# Mutating a nanobody against a cupin family protein

The starting design is a nanobody (VHH) that sits with its three CDR loops and part of its framework against a quercetin dioxygenase-like cupin family protein from Flavobacteriales. All structures and binding outcomes are computed predictions, with no measured affinities behind them.

Target: MEQIDVKIGEIGTKVLFETEHVKVWDLTLAPGEATKWHKHQMDYMFVVVKNGKVATEYINGEIENQDDEIGIVDFRKKDIPHRLVNNDNQEYKNIVVEFKATFSED

Starting design: EVQLVESGGGLVQAGGSLRLSCAASGRTSSIYAMGWFRQAPGKERTFVARILLPDGTTYYADSVKGRFTISRDNAKNTVYLQMNSLKPEDTAIYYCAAIILRGDDIVSFYWGQGTQVTVSS

Modelled complex:
């Protein structure tokens, strides 16, 4: 058994917009910065608004590297806890849209 | 505690199929996700597939998409990995893994002992 003592926090930097249908986040990372470990309780998409070489680090140790470019849009389903790390030498930014109709508690 | 026991490994010719099983026992009600990793000789353990137990959402490594399918039998707390169109590079020890979420702050990660899959040319 391996136990990882991880504080689960918020997805992004701040909430930009919220309705009964969607929650929209600004996610901004300075060079070398990481988000908190978080678990999406609903499906989401993101829109890249500043370039960056980023890595999604999953709680199970898996790492997904990606070169995000302005204008990239991607859809993601709920998954295990993860965090996003900015491995670039400049500020990275995306907008996250969570879809409330897909919400589920653990 | 949660215990994971893999089965179904063996020797198979390239192009063949195998189905792996992983039975979870113990305090299984808090398992959030189950999945498979594999470790080829001399290589690091790598992700293969996982399934989220609340809604059945699945994820696959690119190297196995279209060939492998993960599924779950909730009544038995068992997950399966159906492996089709097997290639010699799929040869590895396959490990079952489970993720438990407990409260807000604790993630527990359990491994099985592994089952050998050997794919011959």
């Amino acid at each position: 058994m391996e136990q990882i003592d991880v504080k689960i926090g918020e997805i992004g930097t701040k909430v930009l917009f919220e309705t009964e249908h969607v929650k929209v986040w600004d996610l901004t990372l300075a060079p070398g910065e990481a988000t908190k470990w978080h678990k999406h309780q609903m499906d989401y998409m993101f829109v890249v608004v500043k370039n960056g070489k980023v890595a999604t680090e999953y709680i199970n140790g898996e790492i997904e590297n990606q070169d995000d470019e302005i204008g990239i849009v991607d859809f993601r389903k709920k998954d295990i806890p993860h965090r996003l790390v900015n491995n670039d030498n400049q500020e990275y930014k995306n907008i996250v849209v969570e879809f409330k109709a897909t919400f589920s508690e653990d | 505690e949660v215990q994971l026991v893999e089965s179904g490994g063996g020797l198979v010719q390239a192009g063949g199929s195998l189905r792996l099983s992983c039975a979870a026992s113990g305090r299984t009600s808090s398992i959030y996700a189950m999945g498979w990793f594999r470790q080829a000789p001399g290589k690091e353990r790598t992700f293969v597939a996982r399934i989220l137990l609340p809604d059945g959402t699945t994820y696959y490594a690119d190297s196995v998409k279209g060939r492998f399918t993960i599924s779950r039998d909730n009544a038995k707390n068992t997950v399966y990995l159906q492996m089709n169109s097997l290639k010699p590079e799929d040869t590895a020890i396959y490990y079952c893994a489970a993720i438990i979420l407990r409260g807000d702050d604790i993630v527990s990660f359990y491994w099985g002992q592994g089952t050998q899959v050997t794919v011959s040319s």

Numbering is sequential along each chain. In CDR2, R50 forms salt bridges with target E62 and D79, D55 pairs with target K78, and L52 and Y59 meet target K78 and D79. CDR1 residue Y32 rests against target K39 and I80. In CDR3, I99 covers target I59 and I80, V107 touches target I59, and F109 meets target N60. Framework residues F37 and F47 lie against target N60 and E62, respectively.

Each mutant is made from the incumbent, the best design so far, and its mutations are carried forward only if it takes that place.

## 1. L52->G, T57->I, F109->D

This mutant is predicted to bind far more weakly than the incumbent and has no reliable pose. L52 had rested against target K78 and D79, T57 had grazed target K77 and K78, and F109 had covered target N60. Lost hydrophobic surface may matter, but the effects cannot be separated.

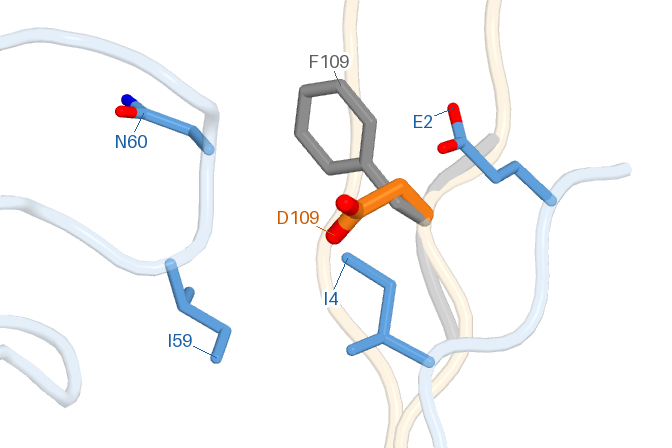
F109->D overlaid on the earlier pose near target I4, I59 and N60, with the old side chain gray, the new one orange and target residues blue. Throughout, dashed lines are the polar contacts of just the one model drawn; the text follows the consensus of the predictions, so the two can differ.

## 2. A33->W, D105->S, S108->T

Relative to the incumbent, these mutations make the predicted interaction much weaker, leaving the pose uncertain. The original residues only brushed the target: A33 at I80, D105 at V6 through I8, and S108 at Q3. Such light contacts do not explain the loss, although tryptophan may crowd its surroundings.

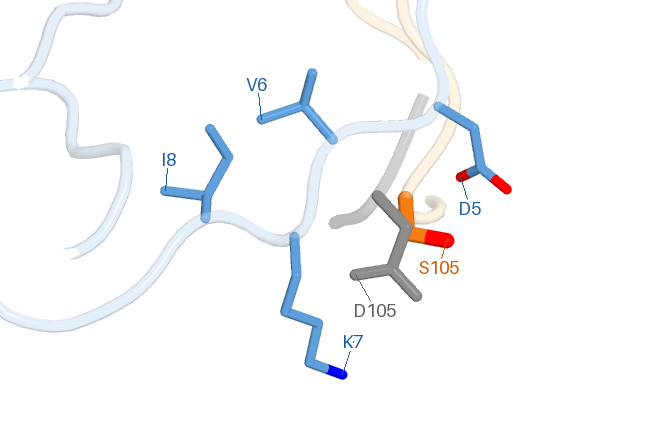
D105->S overlaid on the earlier pose near target V6, K7 and I8.

## 3. I99->R

The outcome of I99->R is a large predicted loss of binding, with no dependable pose. Isoleucine had lain against target I59 and I80, a hydrophobic patch that probably cannot compensate a buried charge.

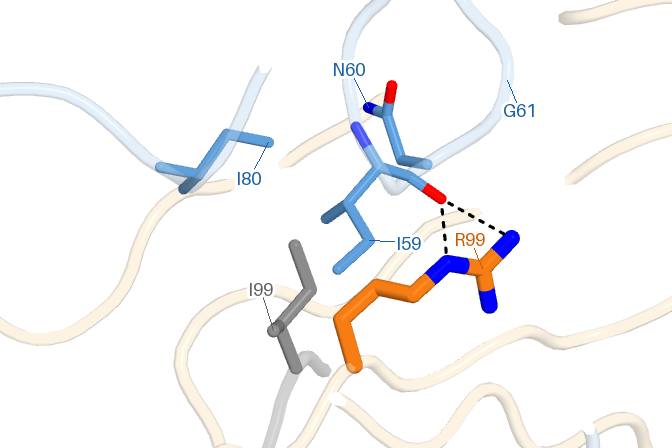
I99->R with target I59, N60 and I80.

## 4. V107->Y

V107->Y greatly boosts predicted binding. Valine reached only target I59, whereas tyrosine lies against target I8, K39 and P81, hydrogen-bonds to target D106, and pairs its backbone with target V6. Binder Y32 gains hydrogen bonds and F109 reaches target I59, while L101 leaves target K39. The broad ring plausibly anchors CDR3 along the target's N-terminal strand. This mutant becomes the incumbent.

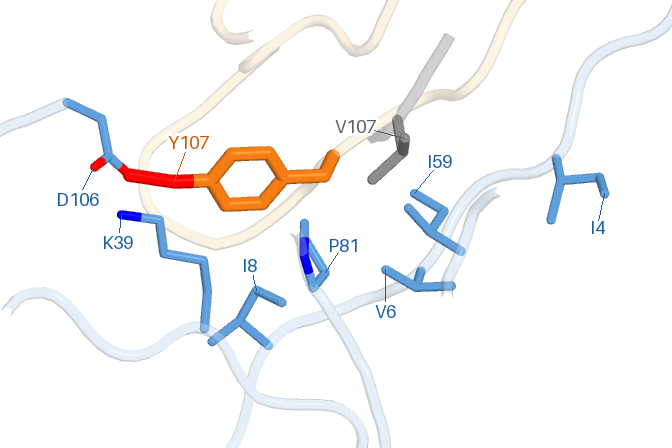
V107->Y with target V6, I8, K39, P81 and D106.

## 5. Y107->I

The Y107->I mutant is expected to bind far more weakly than the incumbent, and it cannot be placed with confidence. Isoleucine is hydrophobic but short and branched, so it probably cannot span target I8, K39 and P81 as the ring does.

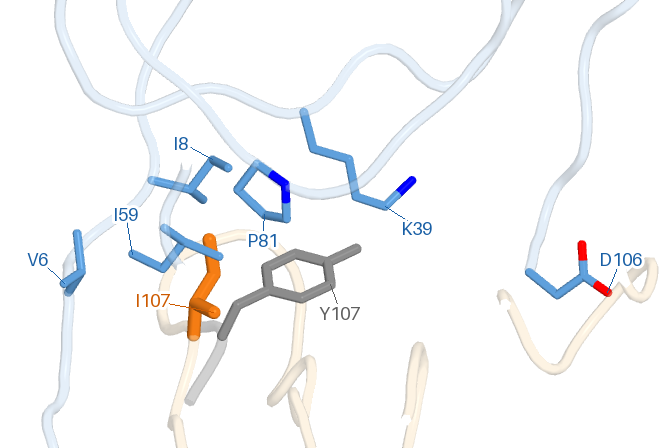
Y107->I with target I8, K39 and P81.

## 6. Y32->K, P54->G, I99->L

Together, these mutations strengthen the modelled interaction. K32 gives up tyrosine's contacts with target K39, D79 and I80 but stays against target D106, where a positive charge may be welcome. G54 brushes target D106, whereas proline had no steady contact. L99 keeps target I59 and I80 and adds P81, and framework W111 reaches target I4 and N60. No single mutation can be credited, and all three enter the new incumbent.

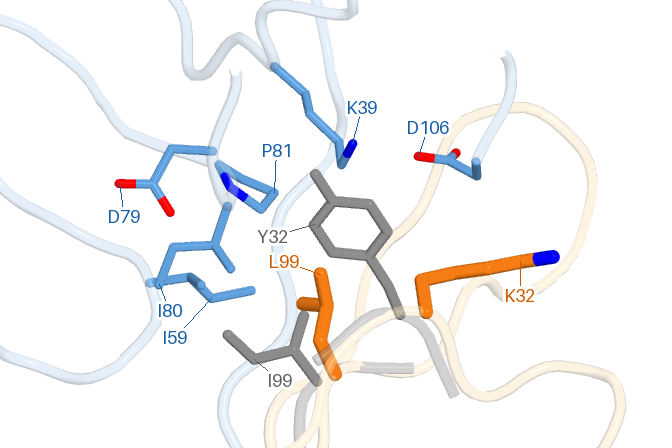
I99->L and Y32->K with target I59, I80, P81 and D106.

## 7. A33->Y, D105->G, S108->F

The result is a large loss of predicted binding. Y33 gains a hydrogen bond to target N60, but G105 loses aspartate's contact with target K7 and its backbone pairing with target I8. F108 trades a hydrogen bond to target D5 for contact with target Q3. Binder F109 also loses its backbone bond to target I4, suggesting that the strand pairing loosens.

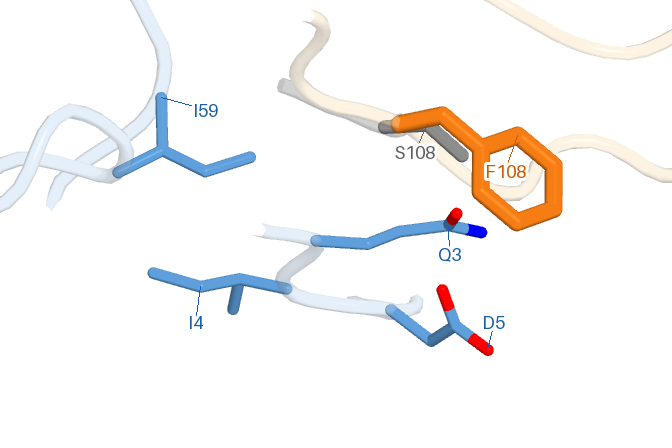
S108->F with target Q3, I4 and D5.

## 8. L52->R, Y107->F, Y110->S

This combination reduces computed binding. R52 hydrogen-bonds to the backbone of target K78 but brings like charges together, and binder D55 loses its salt bridge there. F107 keeps the ring contacts with target I8, K39 and P81 but loses D106. S110 gives up tyrosine's hydrogen bond and close contact with target Q3. Any of these could contribute.

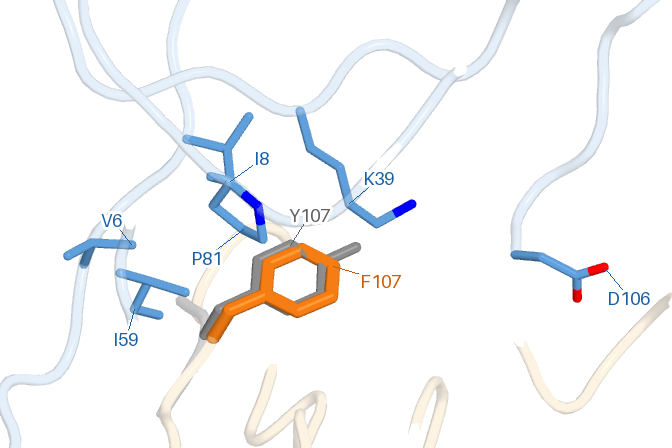
Y107->F with target I8, K39, P81 and D106.

## 9. T57->A, R102->H, Y107->K

This mutant is predicted to bind much more weakly than the incumbent, and no trustworthy pose emerges. T57 had touched target K77, and R102 had only skimmed target Q3 and D5. The likeliest cause is replacing the ring at 107 with a positive charge near target K39, though that mutation is not isolated.

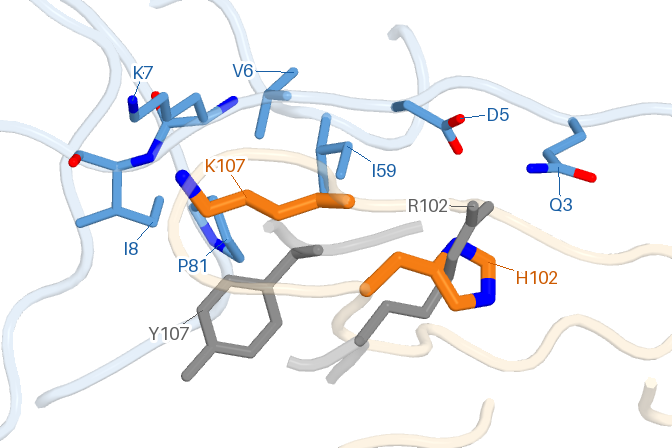
Y107->K and R102->H overlaid on the earlier pose near target Q3, D5, I8 and P81.

## 10. A33->Y

Relative to the incumbent, A33->Y alone makes the predicted interaction far weaker. Alanine had grazed target I80, and tyrosine now lies against target D79 and I80. Binder T58 gains a hydrogen bond to target K77, but Y59 loses one, and binder D105 and W111 leave target K7 and I4. The ring may not fit among its present neighbors without shifting the binder.

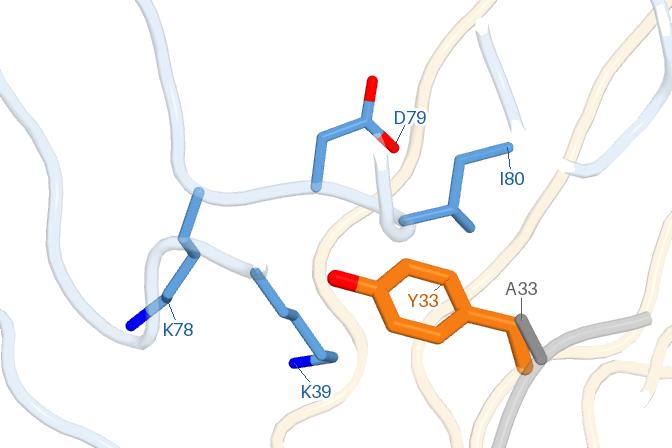
A33->Y with target K78, D79 and I80.

## 11. D55->S

The outcome of D55->S is no real change in predicted binding, so the incumbent stays. The salt bridge to target K78 gives way to side-chain and backbone hydrogen bonds with target D106, which binder L52 now touches and K32 leaves. The exchange appears roughly even.

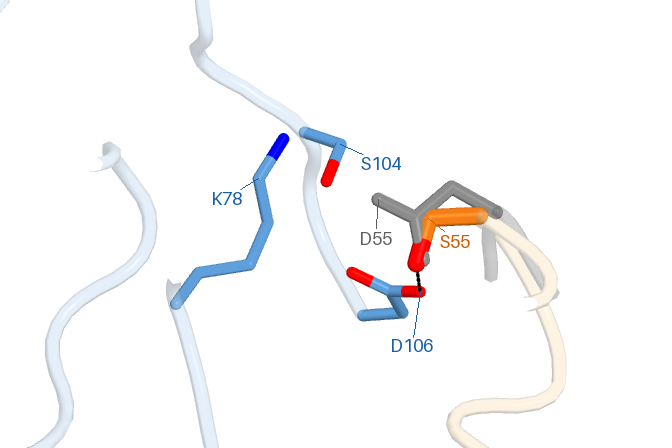
D55->S with target K78 and D106.

## 12. D105->E, Y107->K, F109->D

These mutations sharply reduce expected binding and leave the pose unresolved. The original residues paired their backbones with target I8, V6 and I4, respectively. Replacing the rings at 107 and 109 with charges plausibly removes the hydrophobic support for that pairing.

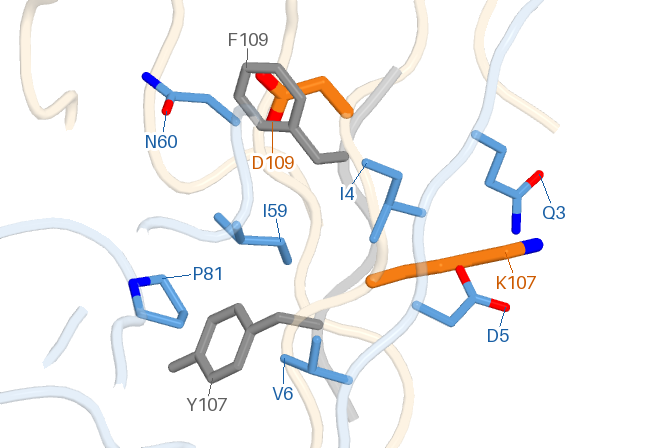
Y107->K and F109->D overlaid on the earlier pose near target I4, V6, I59 and P81.

## 13. R50->Y, L101->F, Y107->W

The modelled binding of this mutant is far weaker than the incumbent's. Y50 hydrogen-bonds to target D79 but forfeits arginine's salt bridges with target E62 and D79. F101 makes no steady contact, where leucine had grazed target D106. W107 also loses target D106 while keeping tyrosine's other contacts. The missing charge pairs may contribute, as may the larger ring.

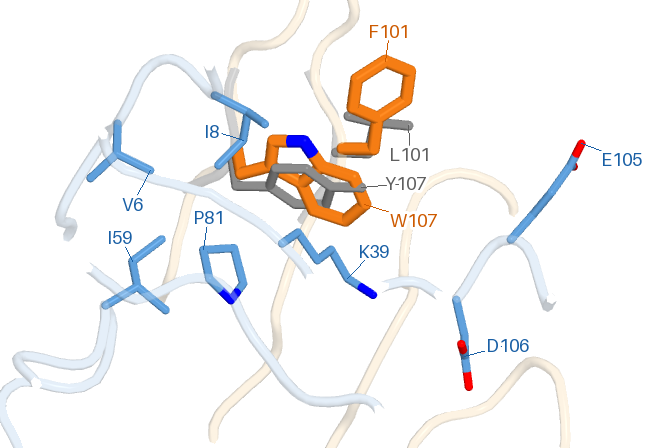
Y107->W and L101->F with target I8, K39, P81 and D106.

## 14. A33->Y, L52->G, D55->S

Relative to the incumbent, this combination strengthens the predicted interaction. Y33 hydrogen-bonds to the backbone of target K78 and D79 and lies against target D79, I80 and D106. G52 relinquishes leucine's contacts with target K78 and D79, and S55 again swaps the salt bridge for hydrogen bonds to target D106. Alone, A33->Y was very unfavorable and D55->S neutral, so removing the leucine plausibly makes room for the ring. This mutant becomes the incumbent.

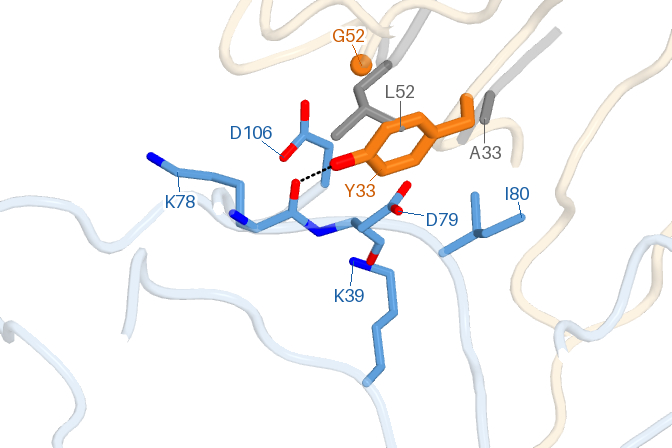
A33->Y and L52->G with target K78, D79, I80 and D106.

## 15. K32->Y

The outcome of restoring tyrosine is a predicted loss of binding. Y32 touches target E105 as well as D106, which lysine already reached, so the contacts alone do not explain it. Lysine's charge may better complement these acidic residues.

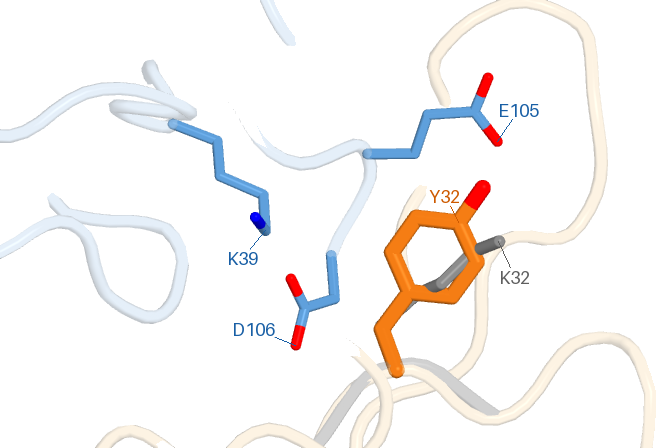
K32->Y with target E105 and D106.

## 16. G56->N, T57->L, L99->N

These mutations greatly reduce computed binding. N56 grazes target D106 as glycine did, and L57 adds target K78 to its K77 contact, while binder Y59 loses its hydrogen bond to target K77. N99 keeps target I80 but loses I59 and P81. A short polar side chain probably suits that patch poorly, though its effect is not isolated.

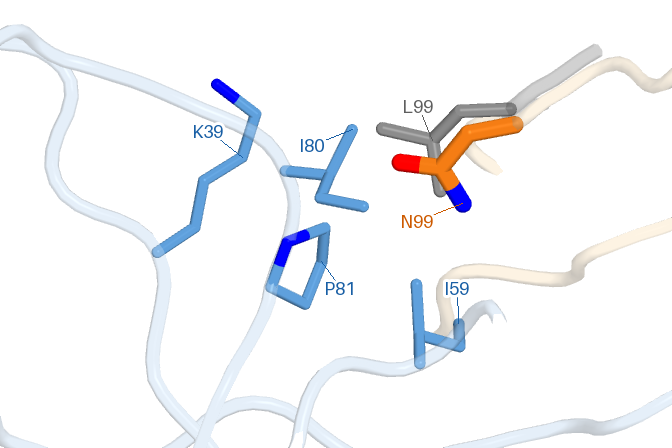
L99->N with target I59, I80 and P81.

## 17. R50->L

The R50->L mutant is predicted to bind more weakly than the incumbent. Leucine loses the salt bridges with target E62 and D79 and only skims target I80. Binder Y33 also loses its hydrogen bonds to target K78 and D79, suggesting that arginine helps organize this region. A new salt bridge between binder D105 and target K7 does not make up the difference.

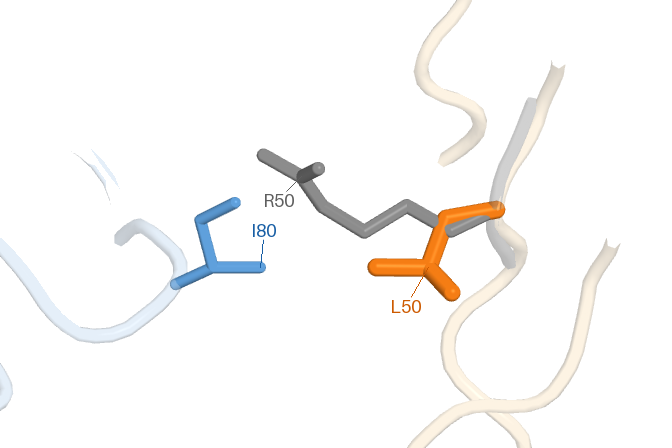
R50->L near target I80, with the old binder overlaid on the new pose.

## 18. Y107->I

In this background too, Y107->I makes the modelled interaction far weaker, with no reliable pose. The incumbent's tyrosine no longer hydrogen-bonds to target D106, so the loss points to the ring's fit against target I8, K39 and P81.

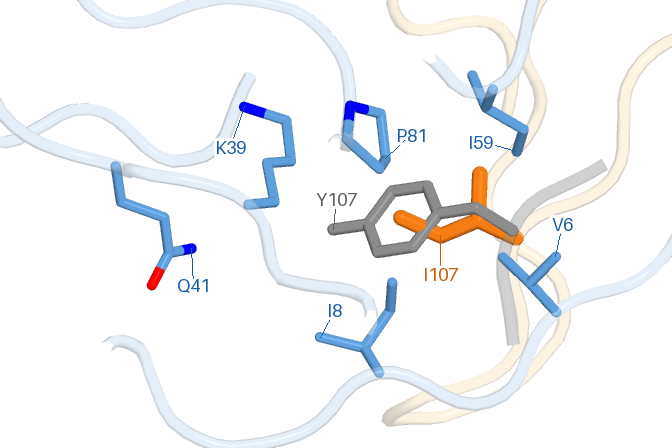
Y107->I with target V6, I8, K39 and P81.

## 19. Y33->R, Y107->R, F109->N

The result is a large predicted loss of binding and an undetermined pose. The mutant removes the rings covering target D79 and I80 (Y33), I8 and P81 (Y107), and I59 and N60 (F109). Flexible or polar replacements probably cover these surfaces poorly, but their individual costs are unknown.

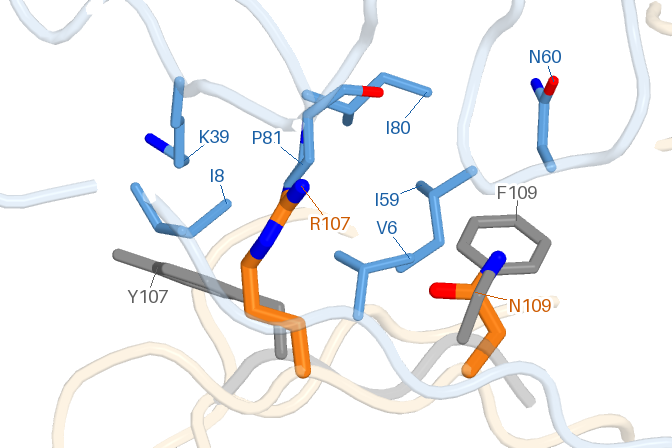
Y107->R and F109->N overlaid on the earlier pose near target I8, I59, N60 and P81.

## Final design and target preferences

Mutant 14 is the overall best, with a confidently modelled interface and far stronger predicted binding than the start. It carries Y32->K, A33->Y, L52->G, P54->G, D55->S, I99->L and V107->Y.

Final design: EVQLVESGGGLVQAGGSLRLSCAASGRTSSIKYMGWFRQAPGKERTFVARIGLGSGTTYYADSVKGRFTISRDNAKNTVYLQMNSLKPEDTAIYYCAALILRGDDIYSFYWGQGTQVTVSS

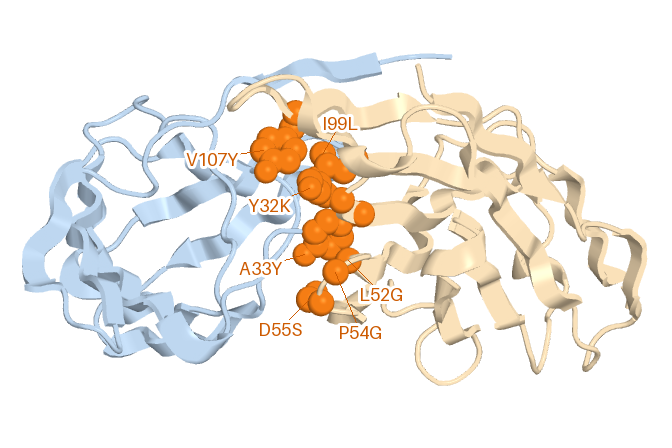
The final complex, with the target pale blue, the binder pale orange and side chains that differ from the start as orange spheres.

The predictions favor a CDR3 whose backbone pairs with target I4, V6 and I8, supported by tyrosine at binder position 107 against target I8, K39 and P81. They favor an aliphatic side chain such as leucine at 99 over target I59 and I80. F109 stays against target I59 and N60, although it was never changed alone.

Elsewhere the preferences are more polar: arginine at binder position 50 for target E62 and D79, and lysine at 32 beside target D106, which also takes hydrogen bonds from the CDR2 backbone and S55. Tyrosine at 33 is favored against target K78 through I80, but only in the design that also has G52 and S55.

The predictions argue against isoleucine at 107, arginine at 99, removing the charge at 50, and adding a ring at 33 while L52 remains. Charged or small polar replacements at 107 and 109 also appear best avoided, though that evidence comes only from combined mutations.